# Replacements in a minibinder against a Thermomicrobiales toxin

Target, a toxin from an uncultured Thermomicrobiales bacterium: MPVRNRRLILLPEAGRDVQAALHFTRERWGARQRSKYRSLLYDAMRGLIAYPELGPARDDLFPGCRSLPTGQHTVYYRITDAEIVVVRVLHRHQDAGELIRP

Starting minibinder, 84 residues: GIVIFDDDDGRESADEDPFAALLRALRKQFEALRDSIKDPDSEKGKAIKKLLKLLASASKNIKNRKDRDKSYKRIRAVIQKVYQ

Modelled complex:
């Protein structure tokens, strides 16, 4: 078994971050672009199951934090034995140091 | 509630390899970053160009797990340089 079979889990705040990003995309560019962007975000997060260390370490935000740049957002996550836990999904211009408070 | 990944919309491009989709997502972000840089010949601009070439090459040459692991390690290293 070359790869752990981790689950992808979004914490509630990350789920809200994604919904806000998709709502903004829909309002700005319509439903088709929202659907494409949703796929782009979730495909990137799913890829972390197989390649969990792809995102650079960001222990400055919290111990074990990693970040994965994805489209116009950055996925902030941590790795456990069983899970990839997405903590936040913030626009690339947002200040992660001020917004990540878990 | 915790949101569990739903891939129904993610399967809209049914033929696309999930790793290739990941690389495409990364490429879109770094293309945007490249286009926003004032000096493309700076060290950061050069690193972004290198990263985009690696992402394009990795997307075309996904043949087996060993090739993907090599691409992943190189891409990871260059991403770290861009963010430093």
């Amino acid at each position: 078994m070359p790869v752990r079979n981790r689950r992808l889990i979004l914490l509630p705040e990350a789920g809200r971050d994604v919904q806000a990003a998709l709502h903004f995309t829909r309002e700005r560019w319509g439903a088709r672009q929202r659907s494409k962007y949703r796929s782009l975000l979730y495909d990137a997060m799913r890829g972390l199951i197989a390649y969990p260390e792809l995102g650079p370490a960001r222990d400055d935000l919290f111990p074990g934090c990693r970040s994965l740049p994805t489209g116009q957002h950055t996925v902030y996550y941590r790795i456990t034995d069983a899970e990839i836990v997405v903590v936040r999904v913030l626009h690339r211009h947002q200040d992660a140091g001020e917004l990540i408070r878990p | 509630g915790i949101v569990i990944f739903d891939d129904d919309d993610g399967r809209e491009s049914a033929d696309e390899d999930p790793f290739a989709a990941l690389l495409r997502a990364l490429r879109k972000q770094f293309e945007a970053l490249r286009d926003s840089i004032k000096d493309p010949d700076s060290e950061k601009g050069k690193a972004i160009k290198k990263l985009l070439k690696l992402l394009a090459s990795a997307s075309k040459n996904i043949k087996n797990r060993k090739d993907r692991d090599k691409s992943y390690k190189r891409i990871r290293a260059v991403i770290q340089k861009v963010y430093q």

The target site spans a helix running through L40 to A50, the stretch from Y51 to P56, and nearby strands and loops including R4 to L8 and R66 to Q72. Nothing here was measured; all structures and effects were predicted. Each trial modified the best design so far, called the parent sequence, and was compared with it. Replacements are always in the binder.

## G1Q and Q80H

G1 sat at the N-terminus and Q80 in helix 3, with no reliable contacts because the starting design could not be docked confidently. The pair gave a predicted gain in binding and was kept. Q1 touched target P12, while H80 packed on target P56 and hydrogen-bonded to the target's L54 backbone. Either could have helped anchor the pose.

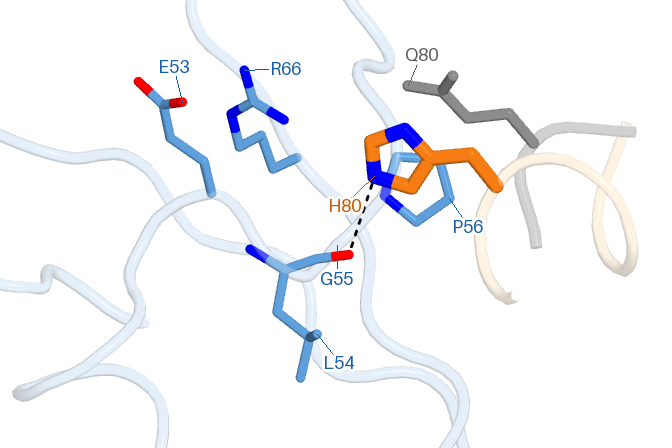
Q80H near target E53, L54 and P56, with the old side chain gray, the new one orange and target residues blue. In every panel, a dashed line is a polar contact in that particular model; the text counts only contacts that most of the models share.

## Q1F, F5Q and K28R

Q1 had touched target P12, loop residue F5 target Y42 and R46, and helix 1 residue K28 target L40. The replacements appeared to have little effect on modelled binding and were dropped. In a shifted pose, R28 formed a salt bridge with target D43, perhaps offsetting the contacts lost at positions 1 and 5.

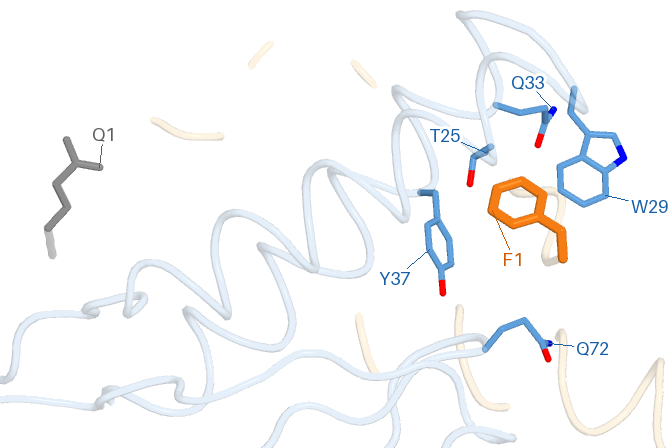
Q1F near target W29, Q33 and Y37, with the old binder laid onto the new pose.

## I2D, A21S and L22M

Loop residue I2 had packed on target I9. In helix 1, A21 had grazed target D43, and L22 had met target G47, Y51 and L54. All told, the variant was predicted to bind more strongly and became the parent sequence. D2 had no steady partner, S21 still grazed D43, and M22 retained Y51 and L54. These contacts did not explain the gain.

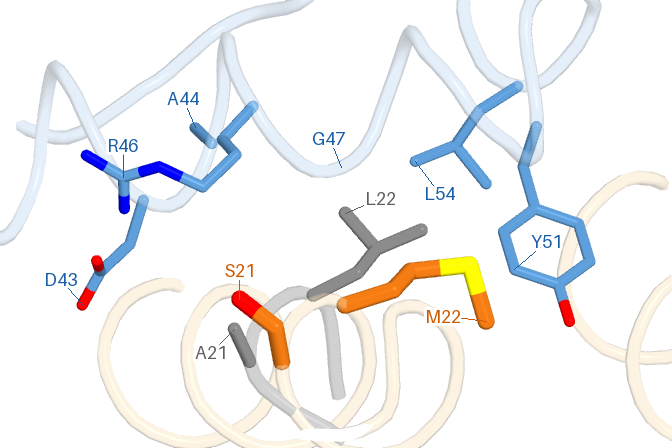
L22M and A21S beside target D43, G47, Y51 and L54.

## V3I and E12D

Loop residue V3 had no steady partner, and E12 in helix 1 lay near the like-charged target D43. This pair left predicted binding about as it was and was dropped. I3 brushed target Q72 and D12 made no steady contact, so that repulsion may have mattered little.

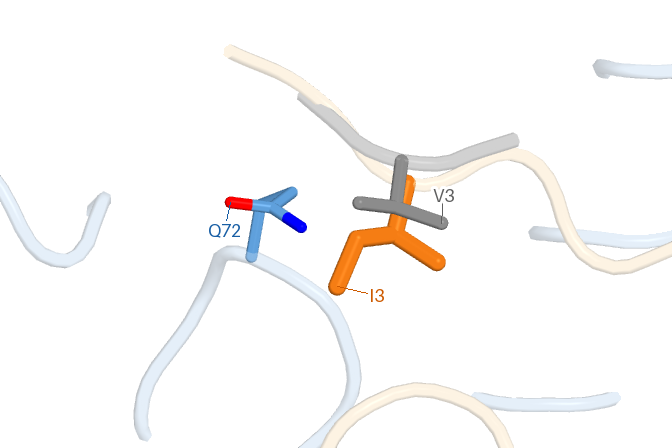
V3I beside target Q72.

## P18L

P18 in helix 1 had packed on target A50. Leucine greatly improved predicted binding and was carried forward. L18 reached target R46 and I49 as well as A50, and binder R24 gained packing on target D43. Leucine probably covered this patch more fully, while restoring the backbone NH that proline lacks may have steadied the helix.

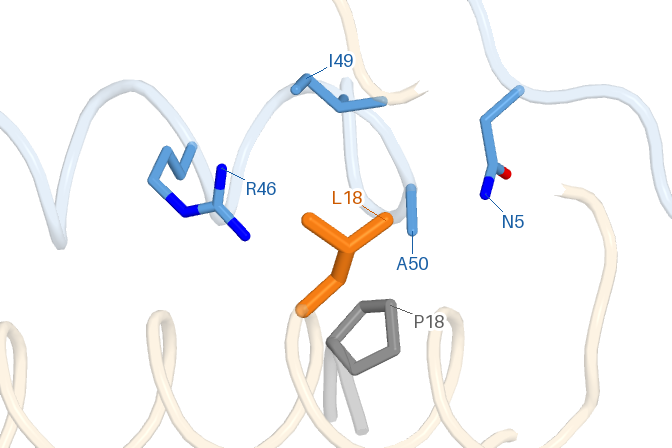
P18L against target R46, I49 and A50.

## F19I, Q29R and R76K

In helix 1, F19 had packed on target Y51, while Q29 touched target T70 and hydrogen-bonded to the target's G71 backbone. R76 in helix 3 had a salt bridge with target E53. The predicted result was a large loss, and the set was discarded. I19 and K76 kept their partners, but R29 reached toward target H73, T74 and R92. The pose shifted, and binder L18 lost target I49 and A50. The long arginine may have displaced the helix, though it was not tested alone.

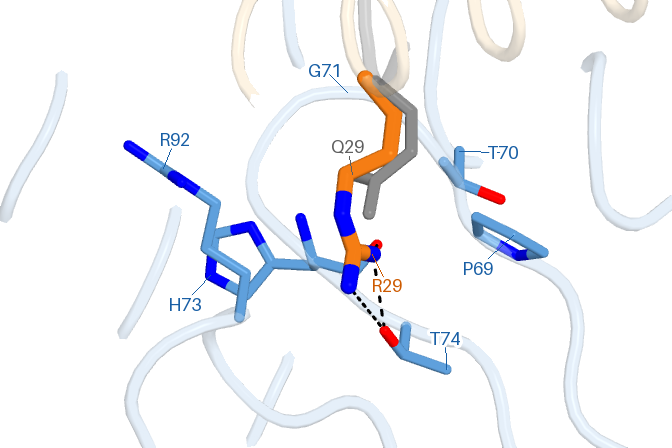
Q29R near target G71, H73, T74 and R92, with the old binder laid onto the new pose.

## F5I, L18A and S21D

F5 had paired backbones with target L8 and packed on target L8 and Y42. L18 had covered target R46, I49 and A50, and S21 had touched target D43. The changes appeared to impair modelled binding severely and were not kept. No reliable pose remained. Smaller hydrophobic side chains and a new negative charge beside D43 were all plausible causes.

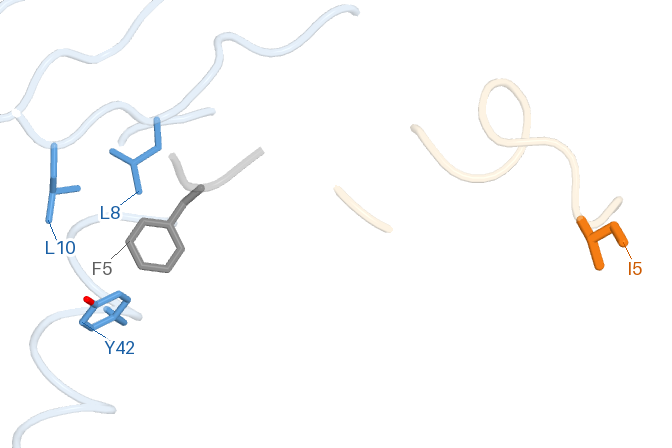
F5I near target L8, L10 and Y42, with the variant laid onto the earlier pose.

## D7E, A14G and R65K

D7 in the loop, A14 in helix 1 and R65 in helix 3 all lacked steady target contacts. Overall, the variant was predicted to bind about the same and was set aside. Only E7 found a partner, target R46, and an exposed salt bridge often adds little.

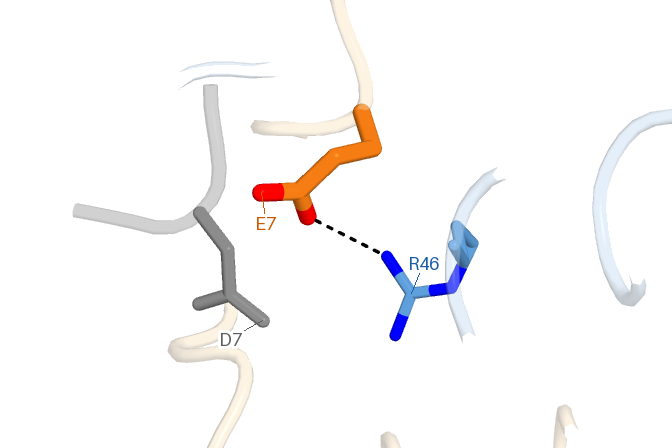
D7E beside target R46, with the old binder laid onto the new pose.

## F5M and M22W

F5 had rested on target L8 and Y42, and M22 on target Y51 and L54. The pair sharply weakened predicted binding and was discarded. The variant could not be placed confidently. Tryptophan may have been too bulky, though losing the F5 ring could also have contributed.

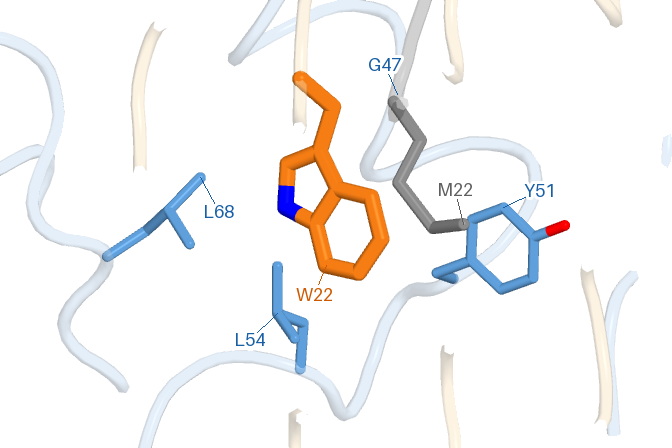
M22W among target G47, Y51, L54 and L68.

## D6K and L18F

Loop residue D6 had formed a salt bridge with target R7, and L18 had lain on target R46, I49 and A50. These replacements greatly reduced predicted binding and were dropped. K6 lost the bridge, while F18 kept leucine's partners and binder D15 gained a bridge to target R4. Reversing the charge beside an arginine was a plausible cost, but a poorly fitting ring could not be excluded.

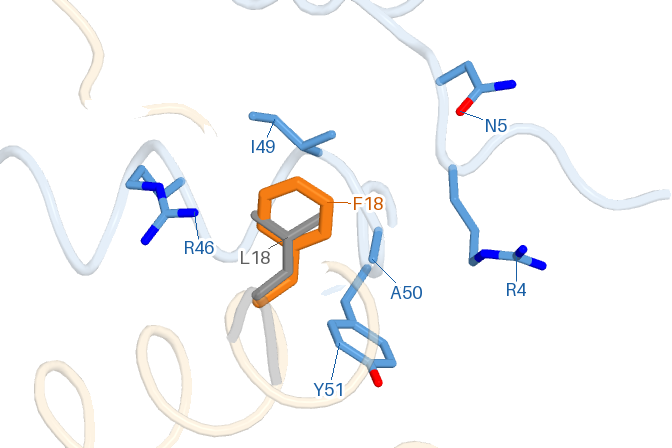
L18F against target R46, I49 and A50.

## K44L

K44 in helix 2 had no steady target contact. The prediction was parity with the parent sequence, which was retained. L44 also made no contact, consistent with a position outside the interface.

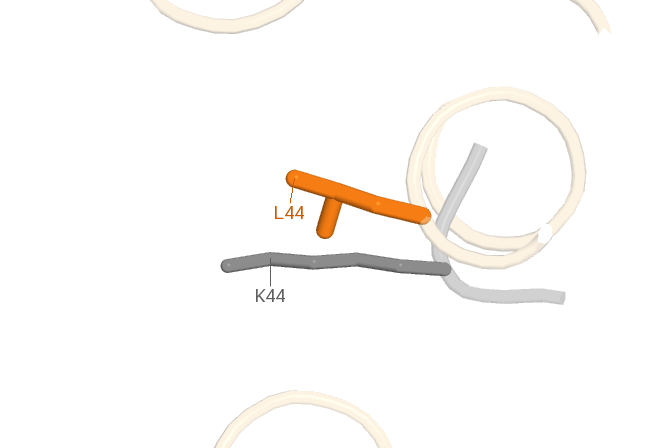
K44L, with no target residue close enough to draw.

## R76L

R76 had packed against target E53 and formed a salt bridge with it. Leucine appeared to damage modelled binding badly and was not kept. This change alone left no dependable pose, suggesting that E53 needed a positive partner, which leucine could not supply.

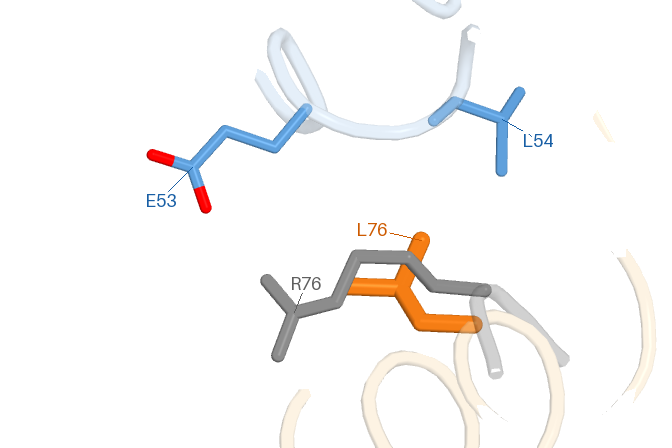
R76L near target E53 and L54, with the variant laid onto the earlier pose.

## D2K

D2 had only brushed target L10. On balance, the variant was predicted to bind no differently and was set aside. K2 made a backbone hydrogen bond with L10, an interaction that needs no particular side-chain charge.

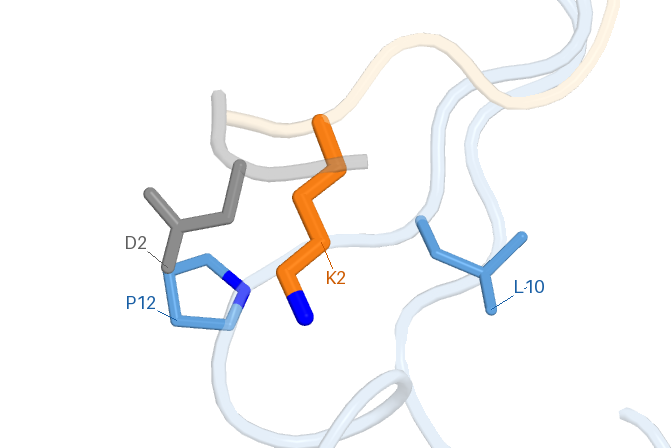
D2K beside target L10 and P12.

## F5M and M22S

F5 had packed on target L8 and Y42, and M22 on target Y51 and L54. The pair greatly weakened predicted binding and was dropped. No convincing pose emerged. Serine may have left the hydrophobic patch uncovered, but F5M again confounded the comparison.

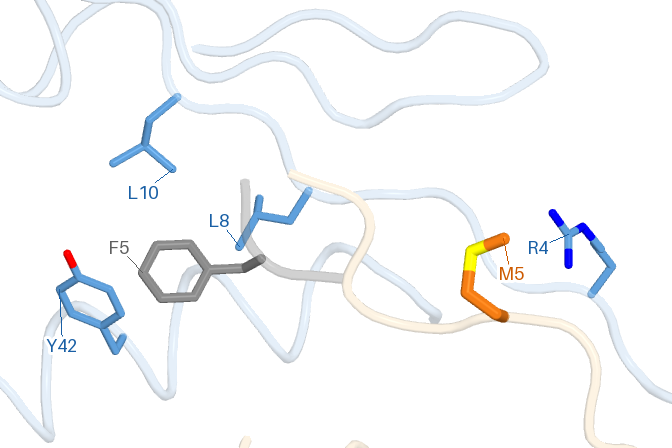
F5M near target L8, L10 and Y42, with the variant laid onto the earlier pose.

## M22H

M22 had nestled against target Y51 and L54. Histidine cut predicted binding steeply and was discarded. The pose became uncertain through this replacement alone, suggesting that the patch preferred an aliphatic side chain to a rigid, polar ring.

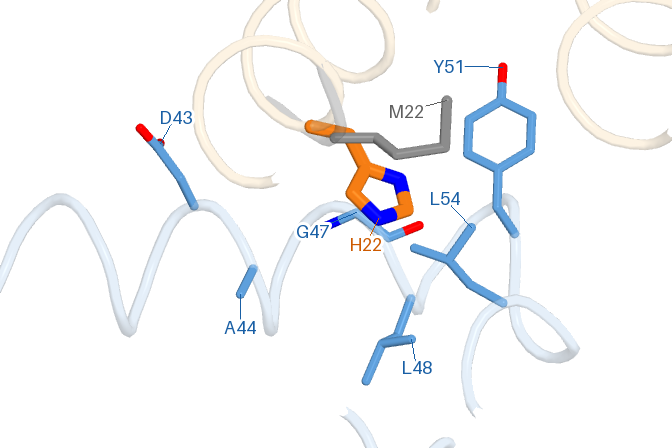
M22H near target G47, Y51 and L54, with the variant laid onto the earlier pose.

## I4V, L18A and M22L

Loop residue I4 had grazed target L8, L18 had covered target R46, I49 and A50, and M22 had met target Y51 and L54. The computed outcome was a large loss, so the parent sequence stayed. In a shifted pose, V4 had no steady partner, A18 only skimmed target D43, and L22 met target A44, L54 and L68. Losing the L18 packing was a likely contributor, given the earlier benefit of P18L.

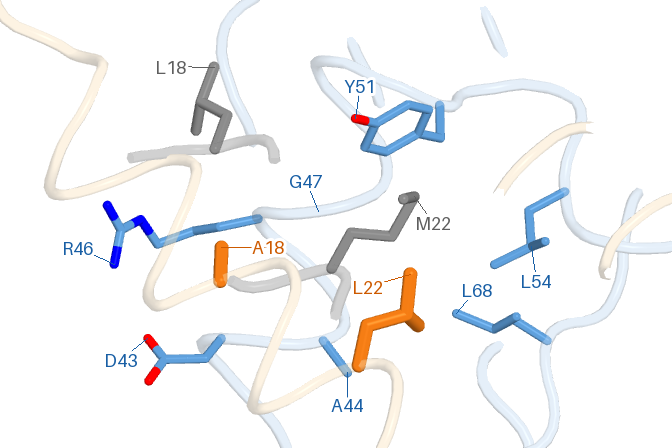
M22L and L18A near target D43, A44, L54 and L68.

## F5W, R76E and Y83P

F5 had contacted target L8 and Y42, R76 target E53, and Y83 in helix 3 target P56 and P69. The set appeared to impair modelled binding heavily and was dropped. W5 met target Y42 and R46 but lost L8, E76 put a like charge beside E53, and P83 made no steady contact. Repulsion would fit the R76L result, although proline could also have disturbed the helix end.

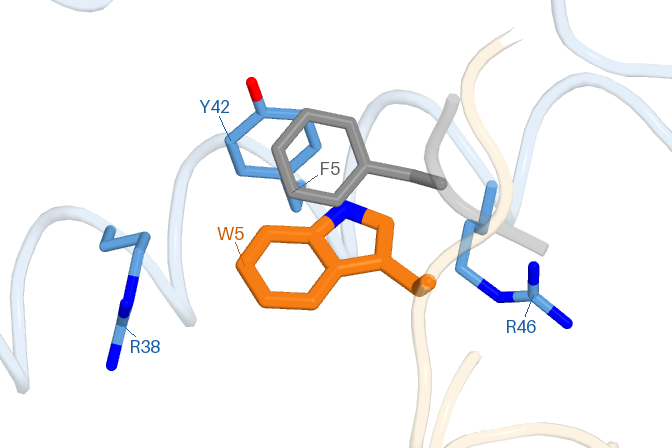
F5W near target R38, Y42 and R46, with the old binder laid onto the new pose.

## V3I, D9P and Q29T

In the loop, V3 had paired backbones with target L10, and D9 had no steady partner. Q29 had touched target T70 and hydrogen-bonded to the target's G71 backbone. Taken together, the variant was predicted to bind more strongly and was kept. I3 and P9 made no steady contacts. T29 retained the hydrogen bond and packed on target P69, T70 and G71, while binder F30 also reached P69. Compact threonine may have seated the helix better, though its effect was not isolated.

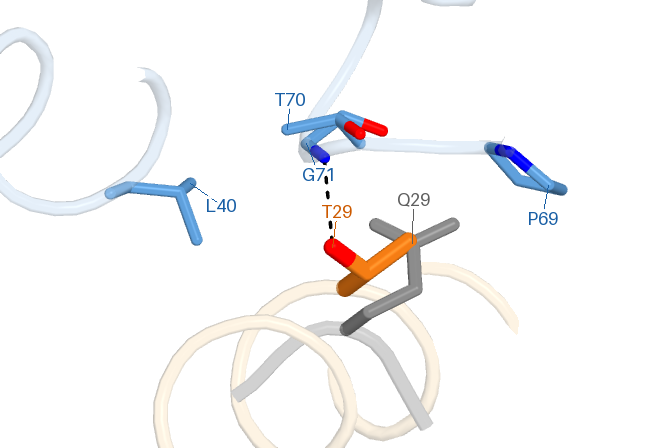
Q29T beside target P69, T70 and G71.

## What this target wants from a binder

The best design carried G1Q, I2D, V3I, D9P, P18L, A21S, L22M, Q29T and Q80H. It had a confident modelled interface and was predicted to bind far better than the start.

Final sequence: QDIIFDDDPGRESADEDLFASMLRALRKTFEALRDSIKDPDSEKGKAIKKLLKLLASASKNIKNRKDRDKSYKRIRAVIHKVYQ

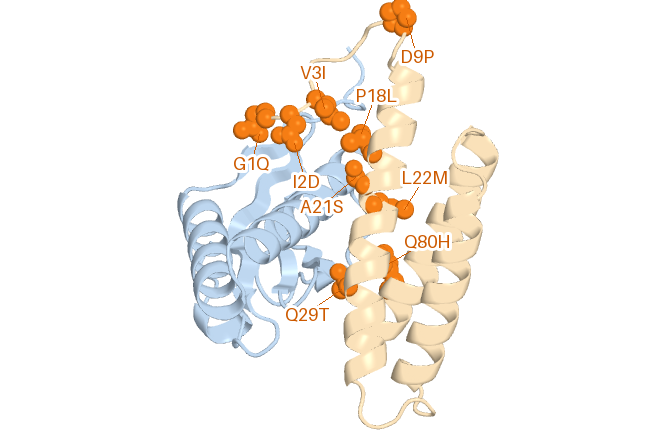
The final complex, with the target pale blue, the binder pale orange and side chains that differ from the start as orange spheres.

The predictions favored hydrophobic packing from helix 1, especially leucine at 18 against target R46, I49 and A50, and methionine at 22 against target Y51 and L54. Binder F19, L26, Y72 and I79 surrounded that second patch, while T29, F30 and Y83 covered target P69.

Around this core, they favored arginine at 76 opposite target E53. The model also had binder H80 hydrogen-bonding to the target's E53 and L54 backbone, and salt bridges from binder R24 to target D43 and binder D15 to target R4. The clearest single-replacement evidence was at positions 18, 22 and 76.

The predictions argued against proline at 18, histidine at 22 and leucine at 76. With less certainty, since other replacements accompanied them, they also disfavored alanine or phenylalanine at 18, tryptophan or serine at 22, arginine at 29, glutamate at 76 and lysine at 6.